# Minibinder design against the cysteine loop of YtxJ

A cysteine, set where a loop runs into a helix, is the landmark of this site on the bacillithiol system protein YtxJ from Halobacillus. Small polar residues surround it, with histidines and basic side chains farther out. The structures and all effects on binding described here come from computational prediction, and none has been measured.

Target sequence: MSIQLLKTKEEFAKVLNNEPIFFLLKHSLTCPISATAESEYEQYSQHSKIPCYELFVQDARELSNQVASDFEVRHQSPQAILFKDQQVAWHDSHGKLTKERLKHAAVEE

Starting binder, 74 residues: SIKMKIKRLAKAIVDDIIEATNDVNIYLDLKEKGGKSPDDEESIVWLPISISLYQAAARMHTAMLEAAIDEYNQ

Folding the sequences together gives this model.
Amino acid sequence: MSIQLLKTKEEFAKVLNNEPIFFLLKHSLTCPISATAESEYEQYSQHSKIPCYELFVQDARELSNQVASDFEVRHQSPQAILFKDQQVAWHDSHGKLTKERLKHAAVEE
Amino acid sequence: SIKMKIKRLAKAIVDDIIEATNDVNIYLDLKEKGGKSPDDEESIVWLPISISLYQAAARMHTAMLEAAIDEYNQ
């Protein structure tokens, strides 16, 4: 599946209301750790049945901050968040973001 | 345009520092936390690396901004 870009709070609200389960990756355009996380996320997404979304923190700062505030998940970048039934089921960040950890989160949560 | 590049680089510097500051605050909170989990210990390893990388990005964007301003003034 291709990764879908979110830029606005309105776009995120639609996903939250329409997808029973999905991943969101927050990442930064300029950080090598984010580039590695994006590569792992893309590899996971190619074989995933779970919809995969992303935002660029620098381009979607307001959305990124609202997700952290609304769901009480402290902001980090890179950070992957699993949403299930409109709640956060799992999150992880930095070099811990591997396709294996994403796959494990999808099964256990 | 060169004006748009200048504006984007100035914003990029700010964004780099915001991320570095956020990481510093998390790092300090984790260092002072009692009863650290294995996940906390892993984060303590990664956060200084992340902070250093955002600082390096800010230095790079600063150098690029200086060059863009020089180009604009020619």
């Amino acid at each position: 599946m291709s990764i879908q870009l979110l830029k606005t709070k309105e776009e995120f609200a639609k996903v939250l209301n329409n997808e029973p389960i999905f991943f969101l990756l927050k990442h930064s355009l300029t950080c090598p750790i984010s580039a590695t996380a994006e590569s792992e996320y893309e590899q996971y997404s190619q074989h995933s049945k779970i919809p995969c979304y992303e935002l660029f923190v620098q381009d979607a700062r307001e959305l990124s901050n609202q997700v952290a505030s609304d769901f009480e998940v402290r902001h980090q970048s890179p950070q992957a968040i699993l949403f299930k039934d409109q709640q956060v089921a799992w999150h992880d960040s930095h070099g811990k973001l591997t396709k294996e950890r994403l796959k494990h989160a999808a099964v256990e949560e | 345009s060169i004006k748009m590049k200048i504006k984007r680089l100035a914003k990029a510097i700010v964004d780099d520092i915001i991320e570095a500051t956020n990481d510093v605050n998390i790092y300090l909170d984790l260092k002072e936390k009692g009863g650290k989990s294995p996940d906390d210990e892993e984060s303590i390893v990664w956060l200084p690396i992340s902070i250093s990388l955002y600082q390096a990005a800010a230095r790079m964007h600063t150098a690029m901004l200086e060059a863009a301003i020089d180009e604009y003034n020619q």

The binder meets the target with two helices. Helix 1 runs past target Thr30, Gln58, Arg61 and the loop from Arg74 to Ser77. Helix 2 covers target Cys31, Pro32 and Ile33 and reaches His94, Lys96 and Arg101. All mutations are in the binder, and each variant is compared with its parent, the best design up to that point.

## Around His75 and Ser77

In the model, p.Leu9Ile+p.Asn22Tyr+p.Pro38Asp appears to boost binding. On helix 1, Asn22 hydrogen-bonds to the backbone of target His75, whereas Tyr22 packs against that histidine, a natural partner for an aromatic ring. Binder Asp23 also gains a hydrogen bond to target His94. Positions 9 and 38 make no steady contact before or after. The tyrosine is the most visible explanation, but the mutations arrive together, and all three pass into the new parent.

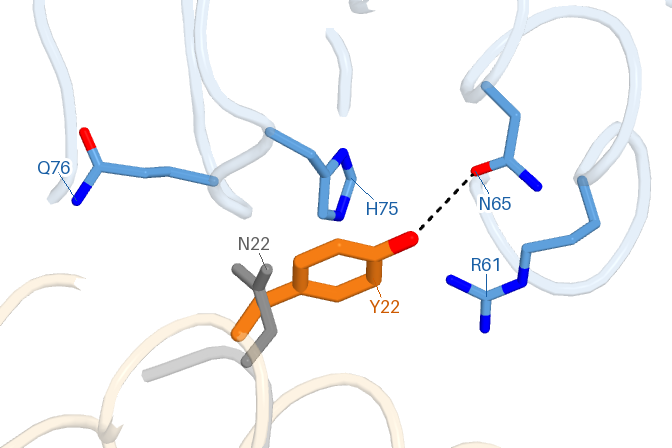
p.Asn22Tyr near target Arg61, Asn65, His75 and Gln76, with the old side chain in gray, the new one in orange and target residues in blue. The close-ups each come from a single predicted structure, whose polar contacts are dashed; the discussion ignores those that don't recur across predictions.

When you put p.Glu19Leu+p.Tyr54Phe into the binder, predicted affinity falls sharply, and no reliable complex emerges. In the parent, Glu19 on helix 1 forms a salt bridge with target Arg61 and a hydrogen bond with His75. Tyr54 on helix 2 rests on target Cys31 and hydrogen-bonds to Ser77. Both mutations remove the polar group behind these bonds, so either could be responsible. The parent stays.

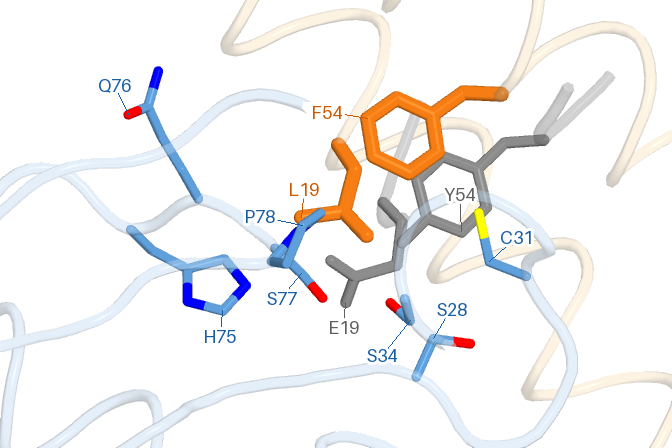
p.Tyr54Phe and p.Glu19Leu, with target Ser28, Cys31, His75 and Ser77 among the residues drawn.

p.Glu19Leu+p.Tyr22Gln+p.Ser50Ala appears highly detrimental to predicted binding, again leaving the binder's placement uncertain. Tyr54 is intact this time, but the ring against target His75 is gone, as is the hydroxyl of Ser50, which only grazes target Ile33, Ser77 and His94. The mutation shared with the previous variant is p.Glu19Leu, which suggests that leucine is a poor partner for target Arg61 and its polar neighbors. The variant is dropped.

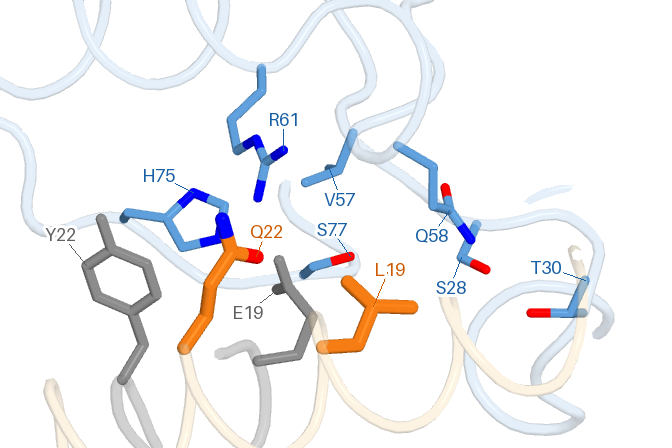
p.Glu19Leu and p.Tyr22Gln near target Thr30, Arg61, His75 and Ser77.

## Positions away from the target

As long as p.Asp40Glu+p.Pro48Lys is included, the binder is predicted to outbind the parent. Neither helix 2 position holds a steady contact in either form. Binder Trp46 gains packing on target Lys96, while Asp23 loses its bond to target His94 and Tyr54 its bond to the Ser77 backbone. These contacts do not explain the gain. Proline disrupts helices and glutamate suits them better than aspartate, so a better-formed helix 2 is a plausible cause. Both mutations are carried forward.

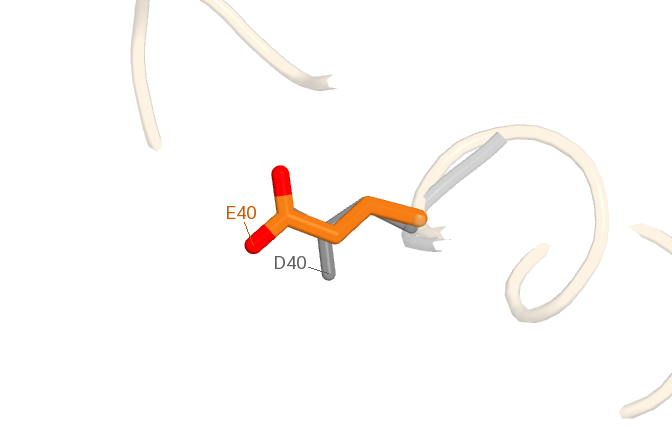
p.Asp40Glu, with no target residue close enough to be drawn.

p.Ser1Gly+p.Ala20Leu+p.Lys36Pro is about neutral for predicted binding. Position 1 is the chain's first residue, position 20 lies in helix 1, and position 36 is in the connecting loop. None engages the target before or after, which fits the lack of effect. The parent is kept.

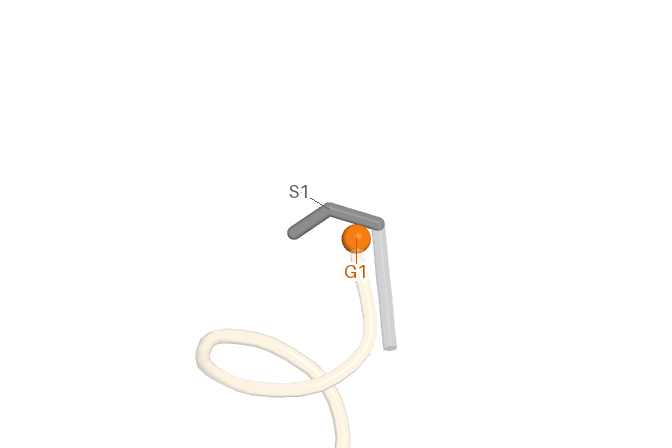
p.Ser1Gly, with no target residue near enough to appear.

## The Lys96 edge

In the model, p.Tyr22Gln+p.Asp39Glu+p.Glu42Thr appears to compromise binding severely. Gln22 still touches target His75 but lacks the hydrogen bond to Asn65 that Tyr22 makes in the current parent. On helix 2, Thr42 keeps its packing on target Lys96 but gives up the salt bridge to Arg101. Glu39 bridges both basic residues, yet loses the backbone hydrogen bond to Lys96 and stays close to the like charge of target Asp92. Binder Trp46 also comes off Lys96. Moving a salt bridge to another position seemingly does not cover these losses, and the variant is set aside.

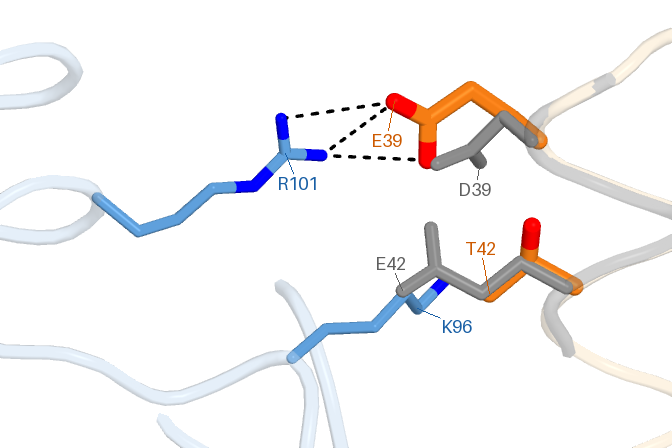
p.Asp39Glu and p.Glu42Thr beside target Lys96 and Arg101.

When you put p.Lys11Asn+p.Asp16Asn+p.Asp39Tyr into the binder, computed affinity drops steeply. The shorter Asn11 loses the lysine's hydrogen bond to the backbone of target Gln58, while Asn16 preserves the bond to target Thr30. Tyr39 packs and hydrogen-bonds with target Asp92 and Lys96, relieving the like-charge pairing but forfeiting the salt bridge. Binder Glu19, Leu53 and Tyr54 also lose contact with target Ser77, Pro32 and Ser28 respectively, although Tyr54 regains the Ser77 backbone. The cost cannot be assigned to one mutation, and none is retained.

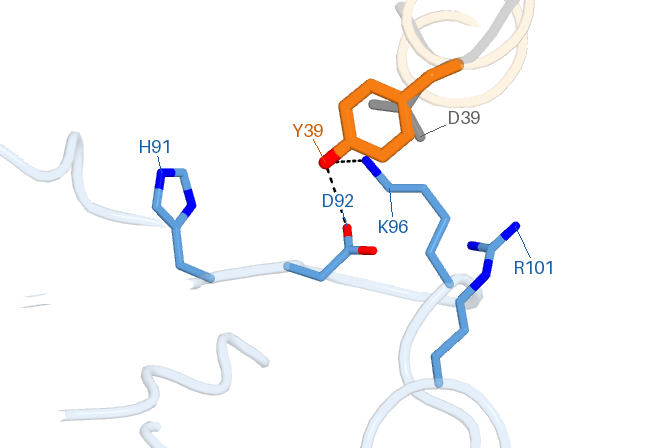
p.Asp39Tyr with target His91, Asp92, Lys96 and Arg101.

## Beside Cys31

p.Lys36Pro+p.Tyr54Leu appears strongly detrimental to modelled binding. The parent's Tyr54 lays its ring on target Cys31 and hydrogen-bonds to Ser28 and Ser77. Leucine, shorter and without a hydroxyl, makes no steady contact. Binder Glu19 also loses target Ser77, and Trp46 loses target Lys96. Pro36 remains clear of the target and was tolerated earlier, so position 54 is the likely cause. The parent stands.

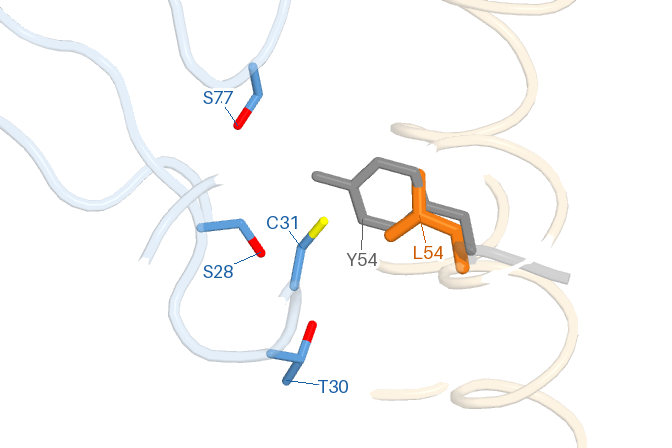
p.Tyr54Leu facing target Ser28, Thr30, Cys31 and Ser77.

As long as p.Ser1Gly+p.Tyr54Leu is included, the binder is expected to underperform the parent by a wide margin. Here the model finds no dependable binding arrangement. Gly1 also belonged to the neutral variant, so Tyr54 is implicated again. The site seems to need a ring over the cysteine together with a polar tip for the serines. This variant is also discarded.

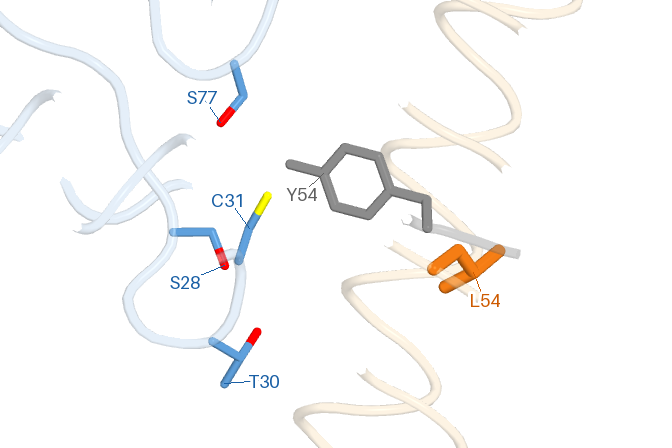
p.Tyr54Leu shown with target Ser28, Thr30, Cys31 and Ser77.

## The polar rim from Gln58 to Lys96

p.Lys11Pro+p.Asp15Glu is unfavorable for predicted binding. Glu15 keeps the aspartate's packing on target Gln58 and its salt bridge to Arg61. Pro11 loses the bond to the Gln58 backbone and may distort helix 1, making it the likelier cause. Elsewhere, binder Asp23 and Ser50 gain hydrogen bonds to target His94 and Tyr54 gains one to the Ser77 backbone, while Glu19 loses target Ser77 and Tyr54 loses Ser28. The parent is unchanged.

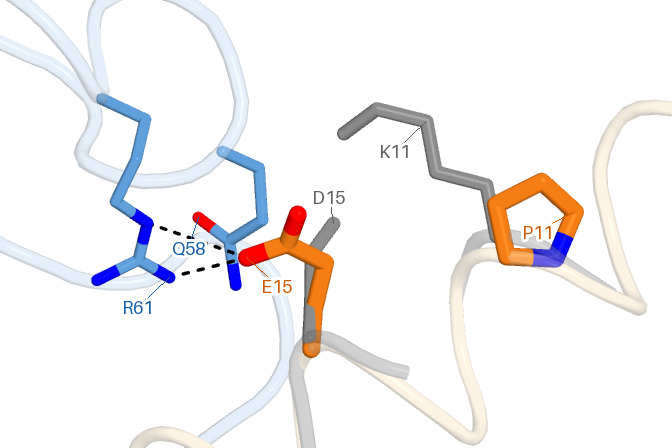
p.Asp15Glu and p.Lys11Pro next to target Gln58 and Arg61.

In the model, p.Lys36Arg+p.Ser43Asp appears to be neutral for binding. Arg36, like the lysine, stays off the target. On helix 2, Asp43 turns the serine's hydrogen bond with target Lys96 into a salt bridge, but approaches target Asp92. Binder Asp39 is no longer close to that acid, and Glu42 loses its bridge to target Arg101. Gains and losses plausibly cancel, and the mutations are not adopted.

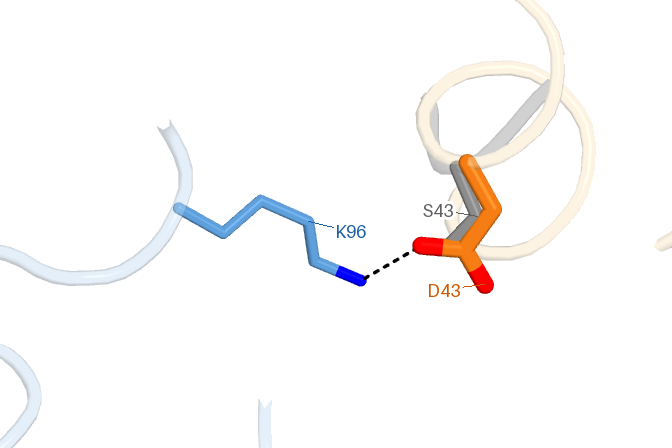
p.Ser43Asp beside target Lys96.

When you put p.Asp16His+p.Ser43Glu into the binder, predicted affinity falls a long way. His16 still hydrogen-bonds to target Thr30, but Glu43 leaves Lys96 for a bond with target Gln76. Binder Glu42 again loses target Arg101, and Glu19 loses Ser77. Since aspartate is tolerated at 43, glutamate's extra length may matter more than its charge. Alternatively, position 16 may need its acid, as both variants that replace it fare much worse despite keeping the Thr30 bond. Neither mutation is kept.

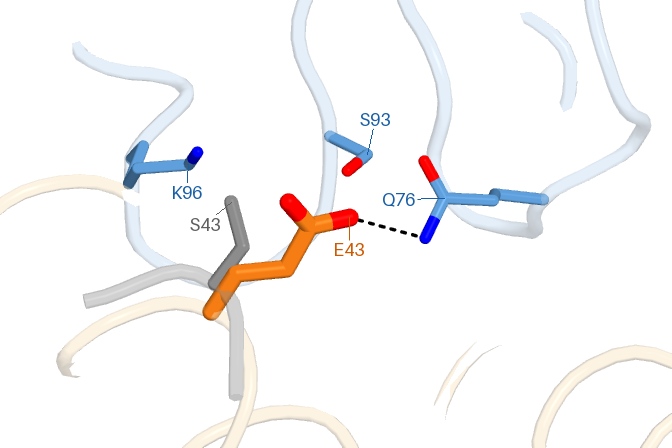
p.Ser43Glu with target Gln76, Ser93 and Lys96.

## Between Arg61 and His94

p.Asp15Glu+p.Leu47Glu+p.His61Trp appears very detrimental to computed binding, with no trustworthy complex to inspect. Glu15 preserved its contacts in an earlier variant, so suspicion falls more on helix 2. There, Glu47 puts a charge where leucine packs on target His94, and Trp61 adds bulk where the binder's histidine rests on target Thr30. The parent remains in place.

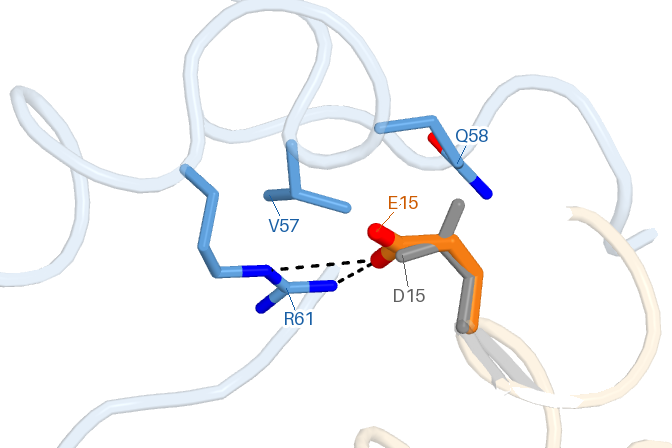
p.Asp15Glu near target Val57, Gln58 and Arg61.

As long as p.Asp15Tyr+p.Asp23His is included, the binder is predicted to fall far short of the parent. Where Asp23 only brushes target His94, His23 packs on Gln76, Ser77 and His94 and hydrogen-bonds to His94 and the Ser77 backbone. However, Tyr15 keeps only the packing on target Gln58, losing the Arg61 salt bridge. Binder Lys11 also loses target Gln58, and Leu47 loses His94. The new contacts may simply displace more useful ones, and the variant is not kept.

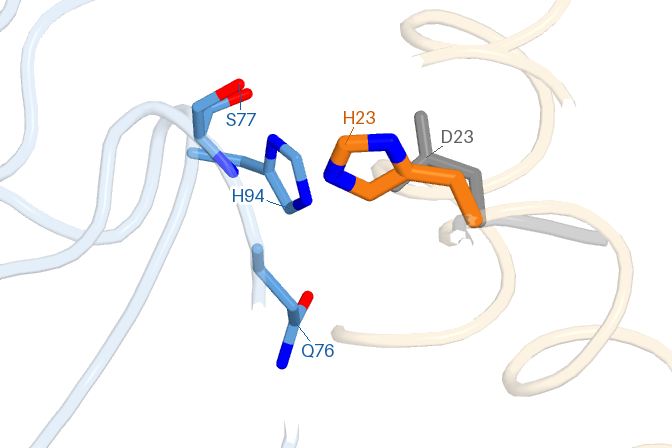
p.Asp23His among target Gln76, Ser77 and His94.

p.Tyr22Asn+p.Ser52Arg is unfavorable for modelled binding. Returning to asparagine keeps some packing on target His75 but loses the hydrogen bond to Asn65. Position 52 on helix 2 has no steady contact in either form. This supports a contribution from the longer, aromatic Tyr22, although an indirect effect of Arg52 is not excluded. The parent is retained.

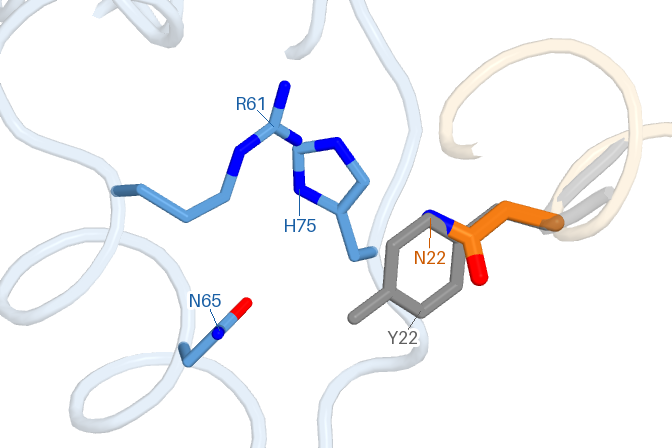
p.Tyr22Asn near target Arg61, Asn65 and His75.

In the model, p.Glu19Lys+p.Ser50Arg appears to compromise binding heavily, and the binder finds no convincing position. Lys19 would face target Arg61 with a like charge, replacing a glutamate that pairs with it and hydrogen-bonds to His75 and Ser77. Arg50 would bring a long side chain to where a small serine packs on target His94. Repulsion and crowding are both plausible, and neither mutation is carried forward.

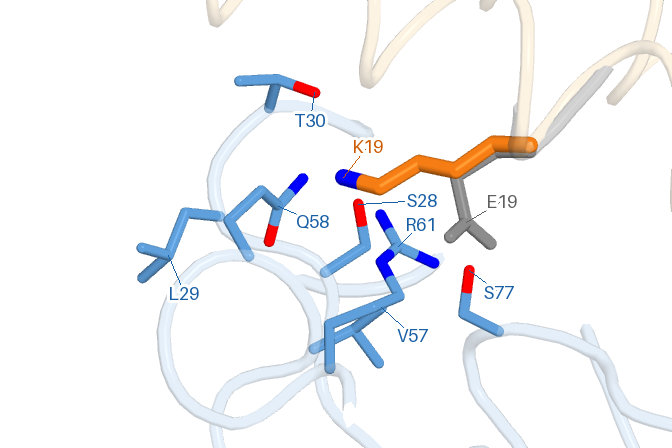
p.Glu19Lys, laid onto the parent's pose, with target Thr30, Gln58, Arg61 and Ser77 among the residues drawn.

## The resulting design

The best design carries p.Leu9Ile+p.Asn22Tyr+p.Pro38Asp+p.Asp40Glu+p.Pro48Lys. It is predicted to bind far better than the starting binder, with a confidently modelled interface. Of the changed residues, only Tyr22 touches the target steadily.

Final sequence: SIKMKIKRIAKAIVDDIIEATYDVNIYLDLKEKGGKSDDEEESIVWLKISISLYQAAARMHTAMLEAAIDEYNQ

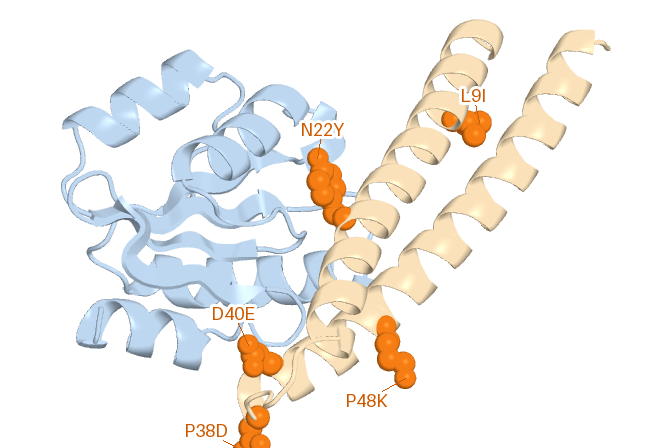
The whole final complex, with the target in pale blue, the binder in pale orange and side chains that differ from the start as orange spheres.

## What YtxJ wants from a binder

The predictions favor a tyrosine at binder position 54, between target Cys31, Ser28 and Ser77, and a glutamate at 19, facing target Arg61, His75 and Ser77. Every variant that replaces either fares far worse, though always alongside other mutations. On helix 1, they also favor Tyr22 against target His75 and Asn65, an acid at 15 for Arg61, Lys11 for the Gln58 backbone and Asp16 at Thr30. Binder Ile26 and Asp29 meet target Arg74, but are never varied.

On helix 2, the modelled interface uses nonpolar Trp46, Leu47, Ile49 and Leu53 to cover target Pro32, Ile33 and His94, with a small Ser50 among them. Acids at 39 and 42 meet target Lys96 and Arg101, and a short serine or aspartate suits position 43.

The predictions argue against nonpolar replacements at 19 or 54, a positive charge facing target Arg61, charged or bulky additions where helix 2 packs closely, and proline in the middle of either helix. They give little support to adding contacts at the expense of established ones.